# Side-chain changes in an antibody Fv against a Paraburkholderia beta flower protein

The target was a 4-fold beta flower protein from Paraburkholderia, possibly a single domain of it.

Target sequence: MDRLWTCGGRSLGYRDGDDLWTHDGRHVGRFVGNEVFDRNGRYLGEMMGTSRLVTSQKKIGLVRDGFVPRASRPITTTRYDYSAYPMDDGFEDFPAPENIGG

Starting Fv: VH: EVQLVQSGAEVKKPGASVKVSCKASGYTFTDYSIHWVRQAPGQGLEWIGGIQLKMNGRKYRQKFQGRVTMTADTSTSTVYMELSSLRSEDTAVYYCARLDMLKVSYNHPTGLDVWGQGTLVTVSS VL: DVQVTQSPSSLSASVGDRVTITCRSSQSFLESNRVNGLSWYLHKPGKAPQLLIYEVSNRASGVPDRFSGSGSGTDFTLTISSLQPEDFATYYCMQENDGSLTFGQGTKVEIK

Computed backbone of the complex, before any changes:
């Protein structure tokens, strides 16, 4: 399981296979290659390096098949946040964990 | 072996530009940002700016904004720093150094852990 | 902009002395639950700087145990517990904040 932060440095959760999990145990996304989609199949963002997620503005609105979230997992310890990684034009930060899935 | 190797010394006249290269080897080039730091004679270390290689994002110290450009060539694992409108106070040793801003491993230092050998730039009439 | 101030600007000490260098950063991460990217460097004439301490208190690989870092909030300290002849150098603290770096003015340590 690979821990993940937003590009802006917020501790988010982890990747387990093709699934994105928040630290509070919610199954909030599915990876298709480097891209992440929410339960309704809406584009959320994509991998930047091995540890960060970012959102490409030109891909907002991209849609794929949705999925049924798996059962909640136990809460994991939240890691400290890190420094923001400077983003290029055409990108914005990935949603904070409290802003995904409701 | 992780290395940053810089181009050789330069002698320039006031008003000219200089472009210093920094070639990385021994690690995944885009996993680290590259920062440029200089030391003028009798002075301390001074940060000039940095380039974030995954996004080509750049940050420059305000005093160099408008005079410095940092670029990268991923096919050769090389970063370039170009400083224009040179003045005598730009005489310094210029260093490149890498910084882990992606936290690729918990054991990686989040300081400037690997430095180039330095490039002396002399600006004189 | 982050301001970083070191003290003293220079000092003289004997081999075996305990040396303390302080660094004050105008940026605090105490309230933000964020890792502090404050680091310390050793710099000798004609050589590239060398990372000693990162994230306030973590020794970099190969750095002797006599070097330690501490502090919190805005006030940080590098301690050399027993100064050695090879420790004569200029020492710098550096604050990282969102990809911007700020060095202190440096502390020259002279061994006599």

The site centred on a target loop running from Arg79 to Phe91, together with the segment from Met48 to Arg52. Binder residues are marked HC (heavy chain) or LC (light chain), and unmarked residues belong to the target. Numbering is sequential along each chain. All structures and outcomes were computed predictions, and none was confirmed by experiment.

## LC Asn33 to Tyr

Changing LC Asn33 to Tyr ranked far worse than the start, which remained the working design. The asparagine, in CDR-L1, had rested against Tyr80 and shared a backbone hydrogen bond with Asp81. The mutant could not be placed reliably, so crowding by the larger ring was only a possible explanation.

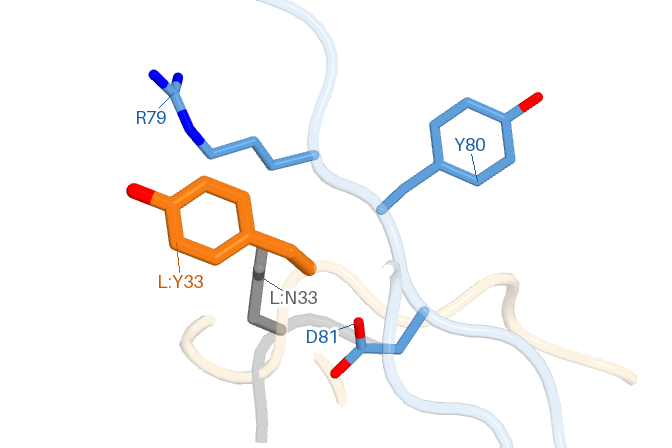
LC Asn33 (gray) to Tyr (orange), with target Arg79, Tyr80 and Asp81 in blue. These views use one predicted model apiece and draw its polar contacts as dashes; a bond that most other predictions lack is treated as absent in the text.

## HC Leu53 to Ile and LC Glu96 to Thr

With HC Leu53 changed to Ile and LC Glu96 to Thr, the modelled interaction became much weaker. The leucine backbone in CDR-H2 had hydrogen-bonded to Tyr85, and the glutamate in CDR-L3 to Ser83. Threonine may have been too short to reach that serine, but no dependable pose emerged and neither change was tested alone.

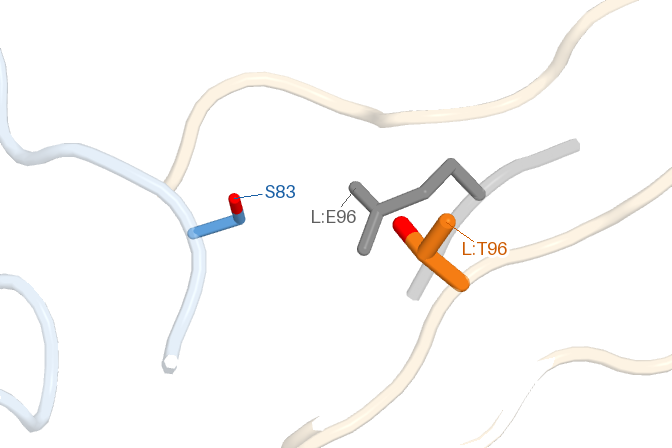
LC Glu96 to Thr, beside target Ser83.

## HC Tyr106 to Asp

The HC Tyr106 to Asp mutant ranked better and became the working design. The tyrosine, in CDR-H3, had lain against Trp5 and Arg79, whereas the aspartate made no persistent target contact. Nearby, HC Leu102 gained a contact with Met48, suggesting that removing the ring let the loop settle more favorably.

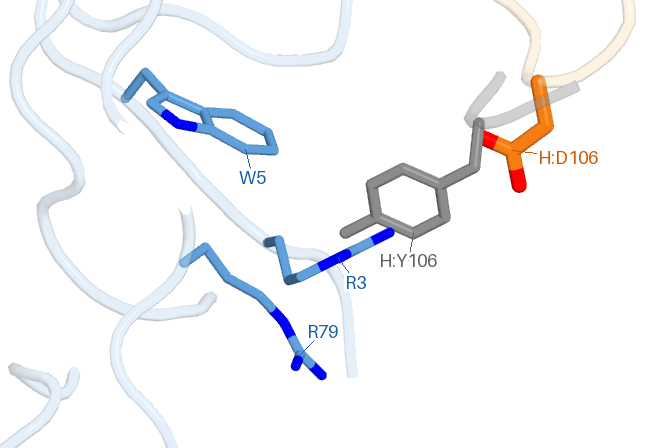
HC Tyr106 to Asp, with target Arg3, Trp5 and Arg79.

## HC Gly57 to Thr

Changing HC Gly57 to Thr greatly weakened the modelled interaction and was not kept. This CDR-H2 glycine had only grazed Pro86, and the mutant had no well-defined placement. In this background, the loop may have struggled to accommodate a branched side chain.

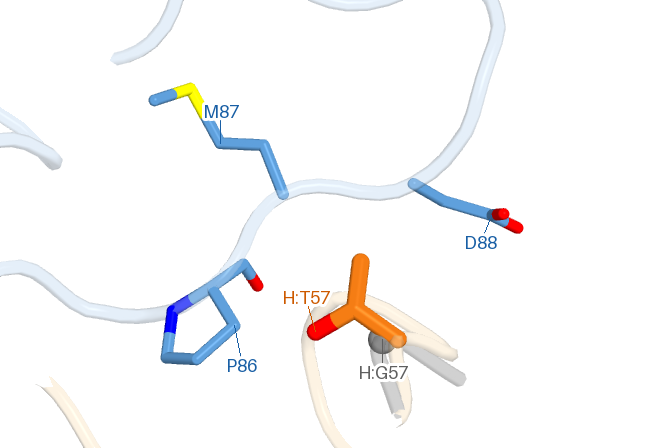
HC Gly57 to Thr, overlaid on the earlier pose, with target Pro86, Met87 and Asp88.

## HC Gly57 to Thr and LC Gly37 to Phe

Combining HC Gly57 to Thr with LC Gly37 to Phe also ranked far worse than the working design. The HC glycine had skimmed Pro86, while the LC glycine, in CDR-L1, had no stable contact. No reliable complex was predicted, and the threonine alone had already caused a large drop.

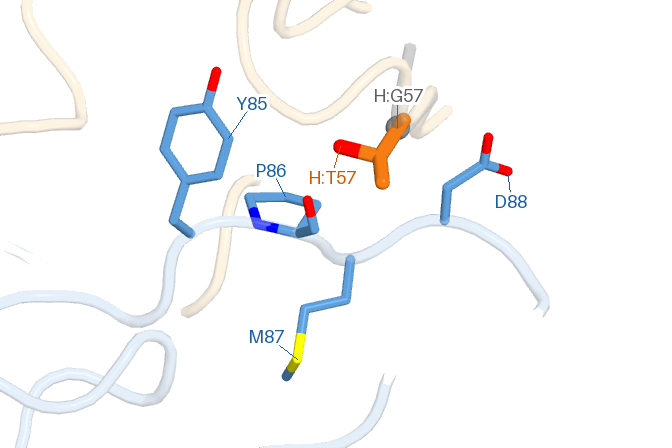
HC Gly57 to Thr, overlaid on the earlier pose, with target Tyr85 through Asp88.

## LC Arg34 to Gln and LC Gly99 to Asp

The mutant carrying LC Arg34 to Gln and LC Gly99 to Asp ranked far worse. The arginine had stretched along Asp81, Tyr82 and Ser83, and the glycine had brushed Ser83, Ala84 and Pro86. Losing a positive charge near Asp81 or crowding CDR-L3 could have been responsible, but the pose was too uncertain to tell.

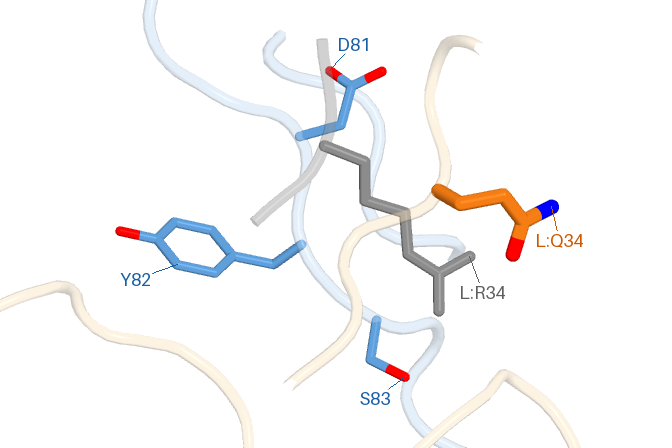
LC Arg34 to Gln, overlaid on the earlier pose, with target Asp81, Tyr82 and Ser83.

## LC Gly37 to Phe

On its own, LC Gly37 to Phe made the modelled interaction much weaker. The glycine had no lasting target contact and the mutant no trustworthy pose, so the contacts did not explain the drop.

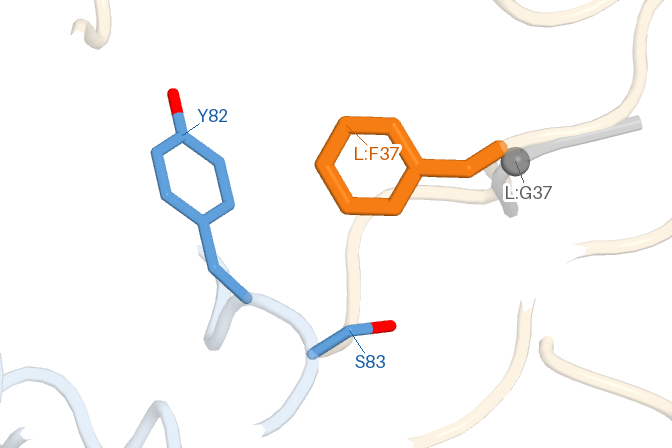
LC Gly37 to Phe, with target Tyr82 and Ser83.

## LC Asn33 to Lys and LC Asp98 to Met

Together, LC Asn33 to Lys and LC Asp98 to Met ranked far worse. The asparagine had engaged Tyr80 and Asp81, while the aspartate, in CDR-L3, had hydrogen-bonded to Ser83 and the Ala84 backbone. Methionine was probably a poor substitute for that carboxylate, although the mutant could not be positioned with confidence and either change may have contributed.

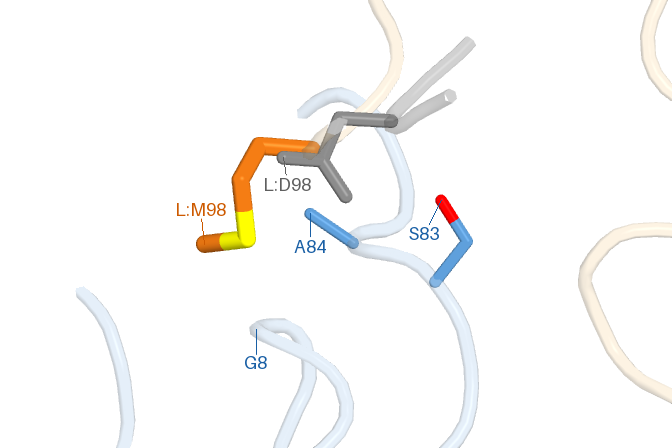
LC Asp98 to Met, with target Gly8, Ser83 and Ala84.

## HC Gln52 to Phe

Changing HC Gln52 to Phe made the modelled interaction much stronger, and the mutant became the working design. Both side chains at this CDR-H2 position sat against Tyr85 and Pro86. The gain therefore probably reflected a better match to the same partners, with a flat, nonpolar ring suiting the tyrosine and proline rings more than a polar amide did.

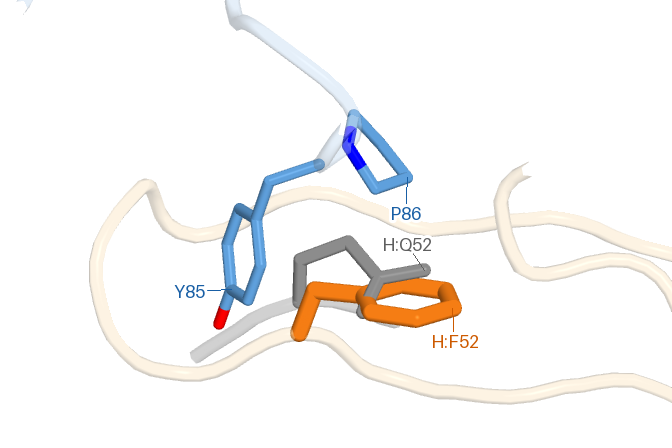
HC Gln52 to Phe, with target Tyr85 and Pro86.

## LC Asp98 to Ile

The LC Asp98 to Ile mutant ranked far worse. Its backbone still hydrogen-bonded to Ser83, but both the packing against Ala84 and the hydrogen bond to that residue's backbone disappeared. This pointed to a need for a side-chain hydrogen-bond acceptor, which isoleucine lacked.

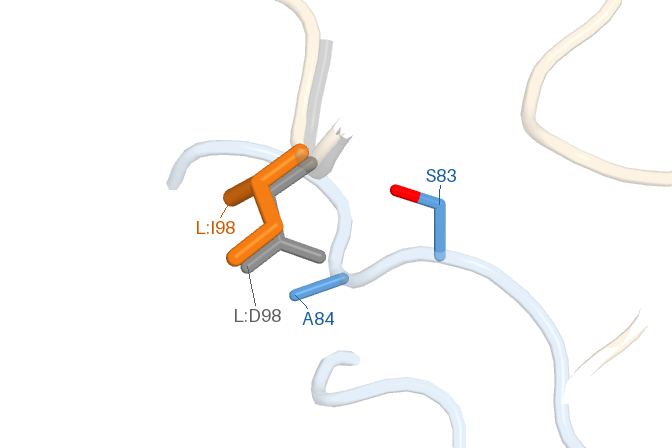
LC Asp98 to Ile, with target Ser83 and Ala84.

## LC Asn97 to His

Changing LC Asn97 to His left the ranking about level and was not carried forward. Either residue made only glancing contact with Ser83, consistent with a peripheral role in CDR-L3. LC Arg34 stopped packing against Ser83, at no evident cost.

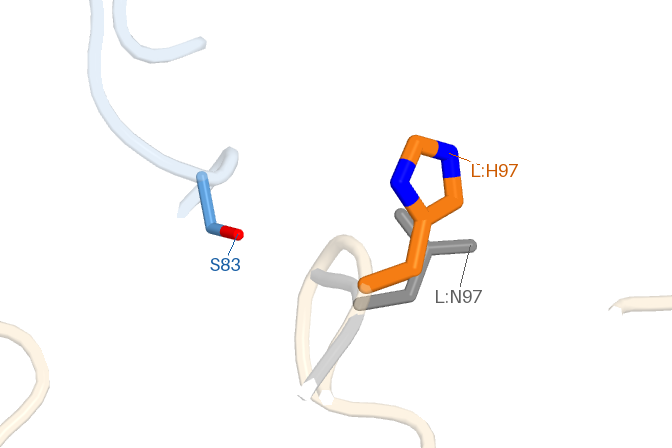
LC Asn97 to His, beside target Ser83.

## HC Met55 to Asp

With HC Met55 changed to Asp, the modelled interaction weakened sharply. The methionine had reached from CDR-H2 into a hydrophobic patch formed by Met48, Val54, Tyr85, Met87 and Phe91. Aspartate retained only Met48 and Met87 from this patch, and LC Arg34 lost a hydrogen bond to Ser83. A new hydrogen bond from the aspartate to the Asp88 backbone apparently could not offset the lost packing and the cost of a charge in nonpolar surroundings.

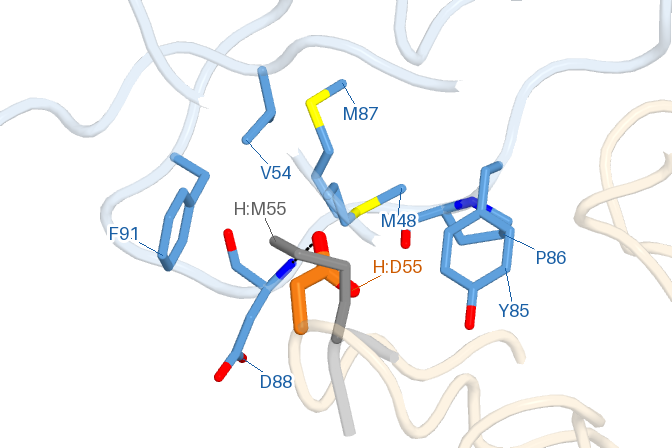
HC Met55 to Asp, with target Met48, Val54, Tyr85 through Asp88, and Phe91.

## HC Gly57 to Thr and LC Asn33 to Glu

The pairing of HC Gly57 to Thr with LC Asn33 to Glu ranked better, and both changes entered the working design. Where the glycine had no consistent contact, threonine hydrogen-bonded to the Pro86 backbone and lay against Pro86, Met87 and Asp88. The glutamate preserved the asparagine's contacts with Tyr80 and Asp81.

The new contacts offered a plausible reason for the gain, but neither change could be credited separately. The same threonine had ranked far worse earlier, so its effect appeared to depend on HC Phe52, LC Glu33 or both.

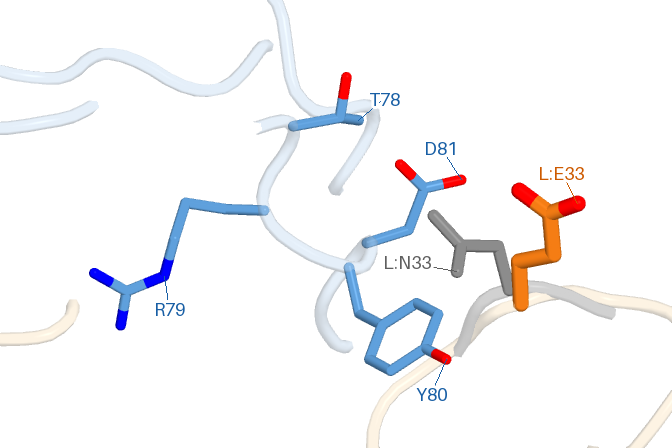
LC Asn33 to Glu, with target Thr78 through Asp81.

## HC Met55 to Tyr

Changing HC Met55 to Tyr ranked far worse. Methionine had nestled among Met48, Tyr85, Met87 and Phe91, whereas the mutant gave no reliable pose. The rigid ring with its polar hydroxyl may have fitted this patch poorly.

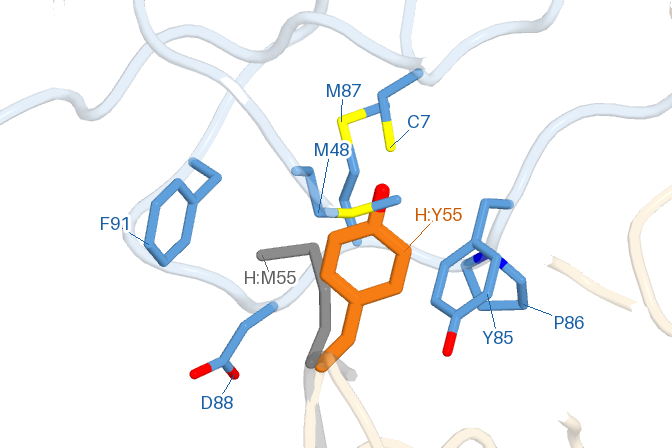
HC Met55 to Tyr, overlaid on the earlier pose, with target residues including Met48, Tyr85, Met87 and Phe91.

## HC Phe52 to Ser and HC Lys103 to Ile

When HC Phe52 was changed to Ser and HC Lys103 to Ile, the modelled interaction became far weaker. Serine scarcely reached Tyr85 and lost Pro86. In CDR-H3, isoleucine still packed against Tyr82 but lacked the lysine's hydrogen bond to it, while gaining contact with Trp5 and a backbone hydrogen bond to Ser51. The pose shifted, breaking the hydrogen bonds from HC Leu102 to Ser51 and from LC Arg34 to Ser83. Loss of the phenyl ring probably contributed, though its share was not isolated.

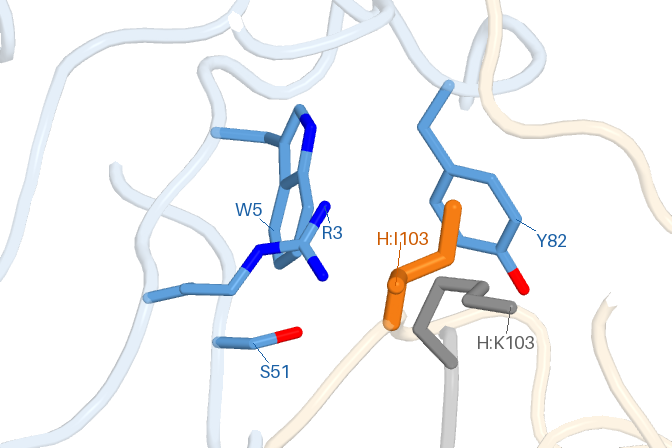
HC Lys103 to Ile, with target Arg3, Trp5, Ser51 and Tyr82.

## HC Met55 to Phe

The HC Met55 to Phe mutant ranked about the same as the working design, which kept its methionine. Phenylalanine covered the same hydrophobic patch and also touched Val54 and Asp88. Because a ring was tolerated, tyrosine's drop more likely came from its hydroxyl.

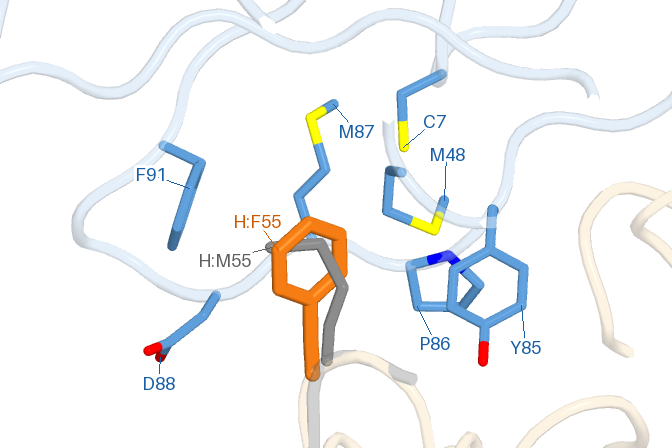
HC Met55 to Phe, with target residues including Met48, Tyr85, Met87, Asp88 and Phe91.

## LC Gly37 to Phe

Applied to this working design, LC Gly37 to Phe left the modelled interaction essentially unchanged and was not retained. The ring settled against Tyr82 and Ser83 while LC Arg34 lost its packing against both, suggesting an even exchange. The large penalty seen before HC Phe52, HC Thr57 and LC Glu33 were present did not recur.

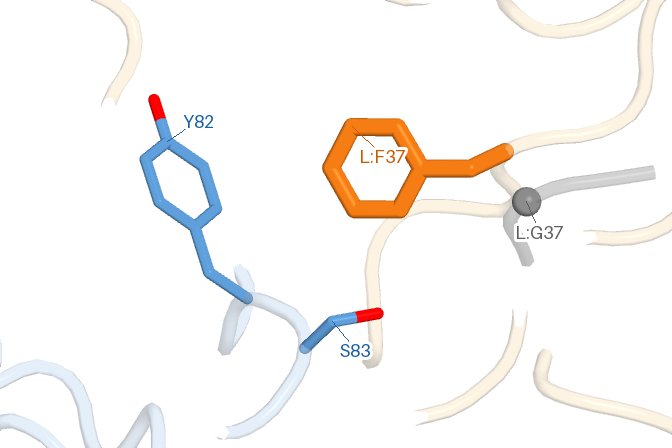
LC Gly37 to Phe, beside target Tyr82 and Ser83.

## The resulting design and what the predictions favored

The best design carried HC Gln52 to Phe, HC Gly57 to Thr, HC Tyr106 to Asp and LC Asn33 to Glu. It ranked far better than the start, and its interface was predicted with confidence.

Final Fv: VH: EVQLVQSGAEVKKPGASVKVSCKASGYTFTDYSIHWVRQAPGQGLEWIGGIFLKMNTRKYRQKFQGRVTMTADTSTSTVYMELSSLRSEDTAVYYCARLDMLKVSDNHPTGLDVWGQGTLVTVSS VL: DVQVTQSPSSLSASVGDRVTITCRSSQSFLESERVNGLSWYLHKPGKAPQLLIYEVSNRASGVPDRFSGSGSGTDFTLTISSLQPEDFATYYCMQENDGSLTFGQGTKVEIK

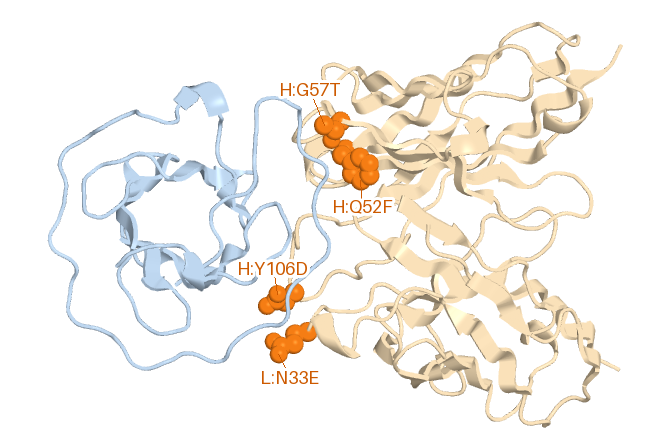
The final complex, with the target in pale blue, the binder in pale orange and side chains differing from the start as orange spheres.

The predictions favored nonpolar packing around Tyr85: a phenyl ring at HC position 52 against Tyr85 and Pro86, and methionine or phenylalanine at HC position 55 among Met48, Tyr85, Met87 and Phe91. HC Thr57 extended this surface to Asp88, but was favored only alongside HC Phe52 and LC Glu33. Backbone hydrogen bonds tied CDR-H2 to Tyr85, CDR-H3 to Ser51 and Arg52, and CDR-L1 to Asp81.

Around Tyr82, Ser83 and Ala84, the favored side chains were polar. The evidence was clearest for LC Asp98, since LC Arg34, LC Glu96 and HC Lys103 were changed only in double mutants. At HC position 106, aspartate was preferred to tyrosine despite making less contact.

The predictions disfavored a charge or a phenolic hydroxyl at HC position 55, a nonpolar side chain at LC position 98 and tyrosine at LC position 33. Replacing the glycines at HC position 57 and LC position 37 was risky, with outcomes that depended on the rest of the design.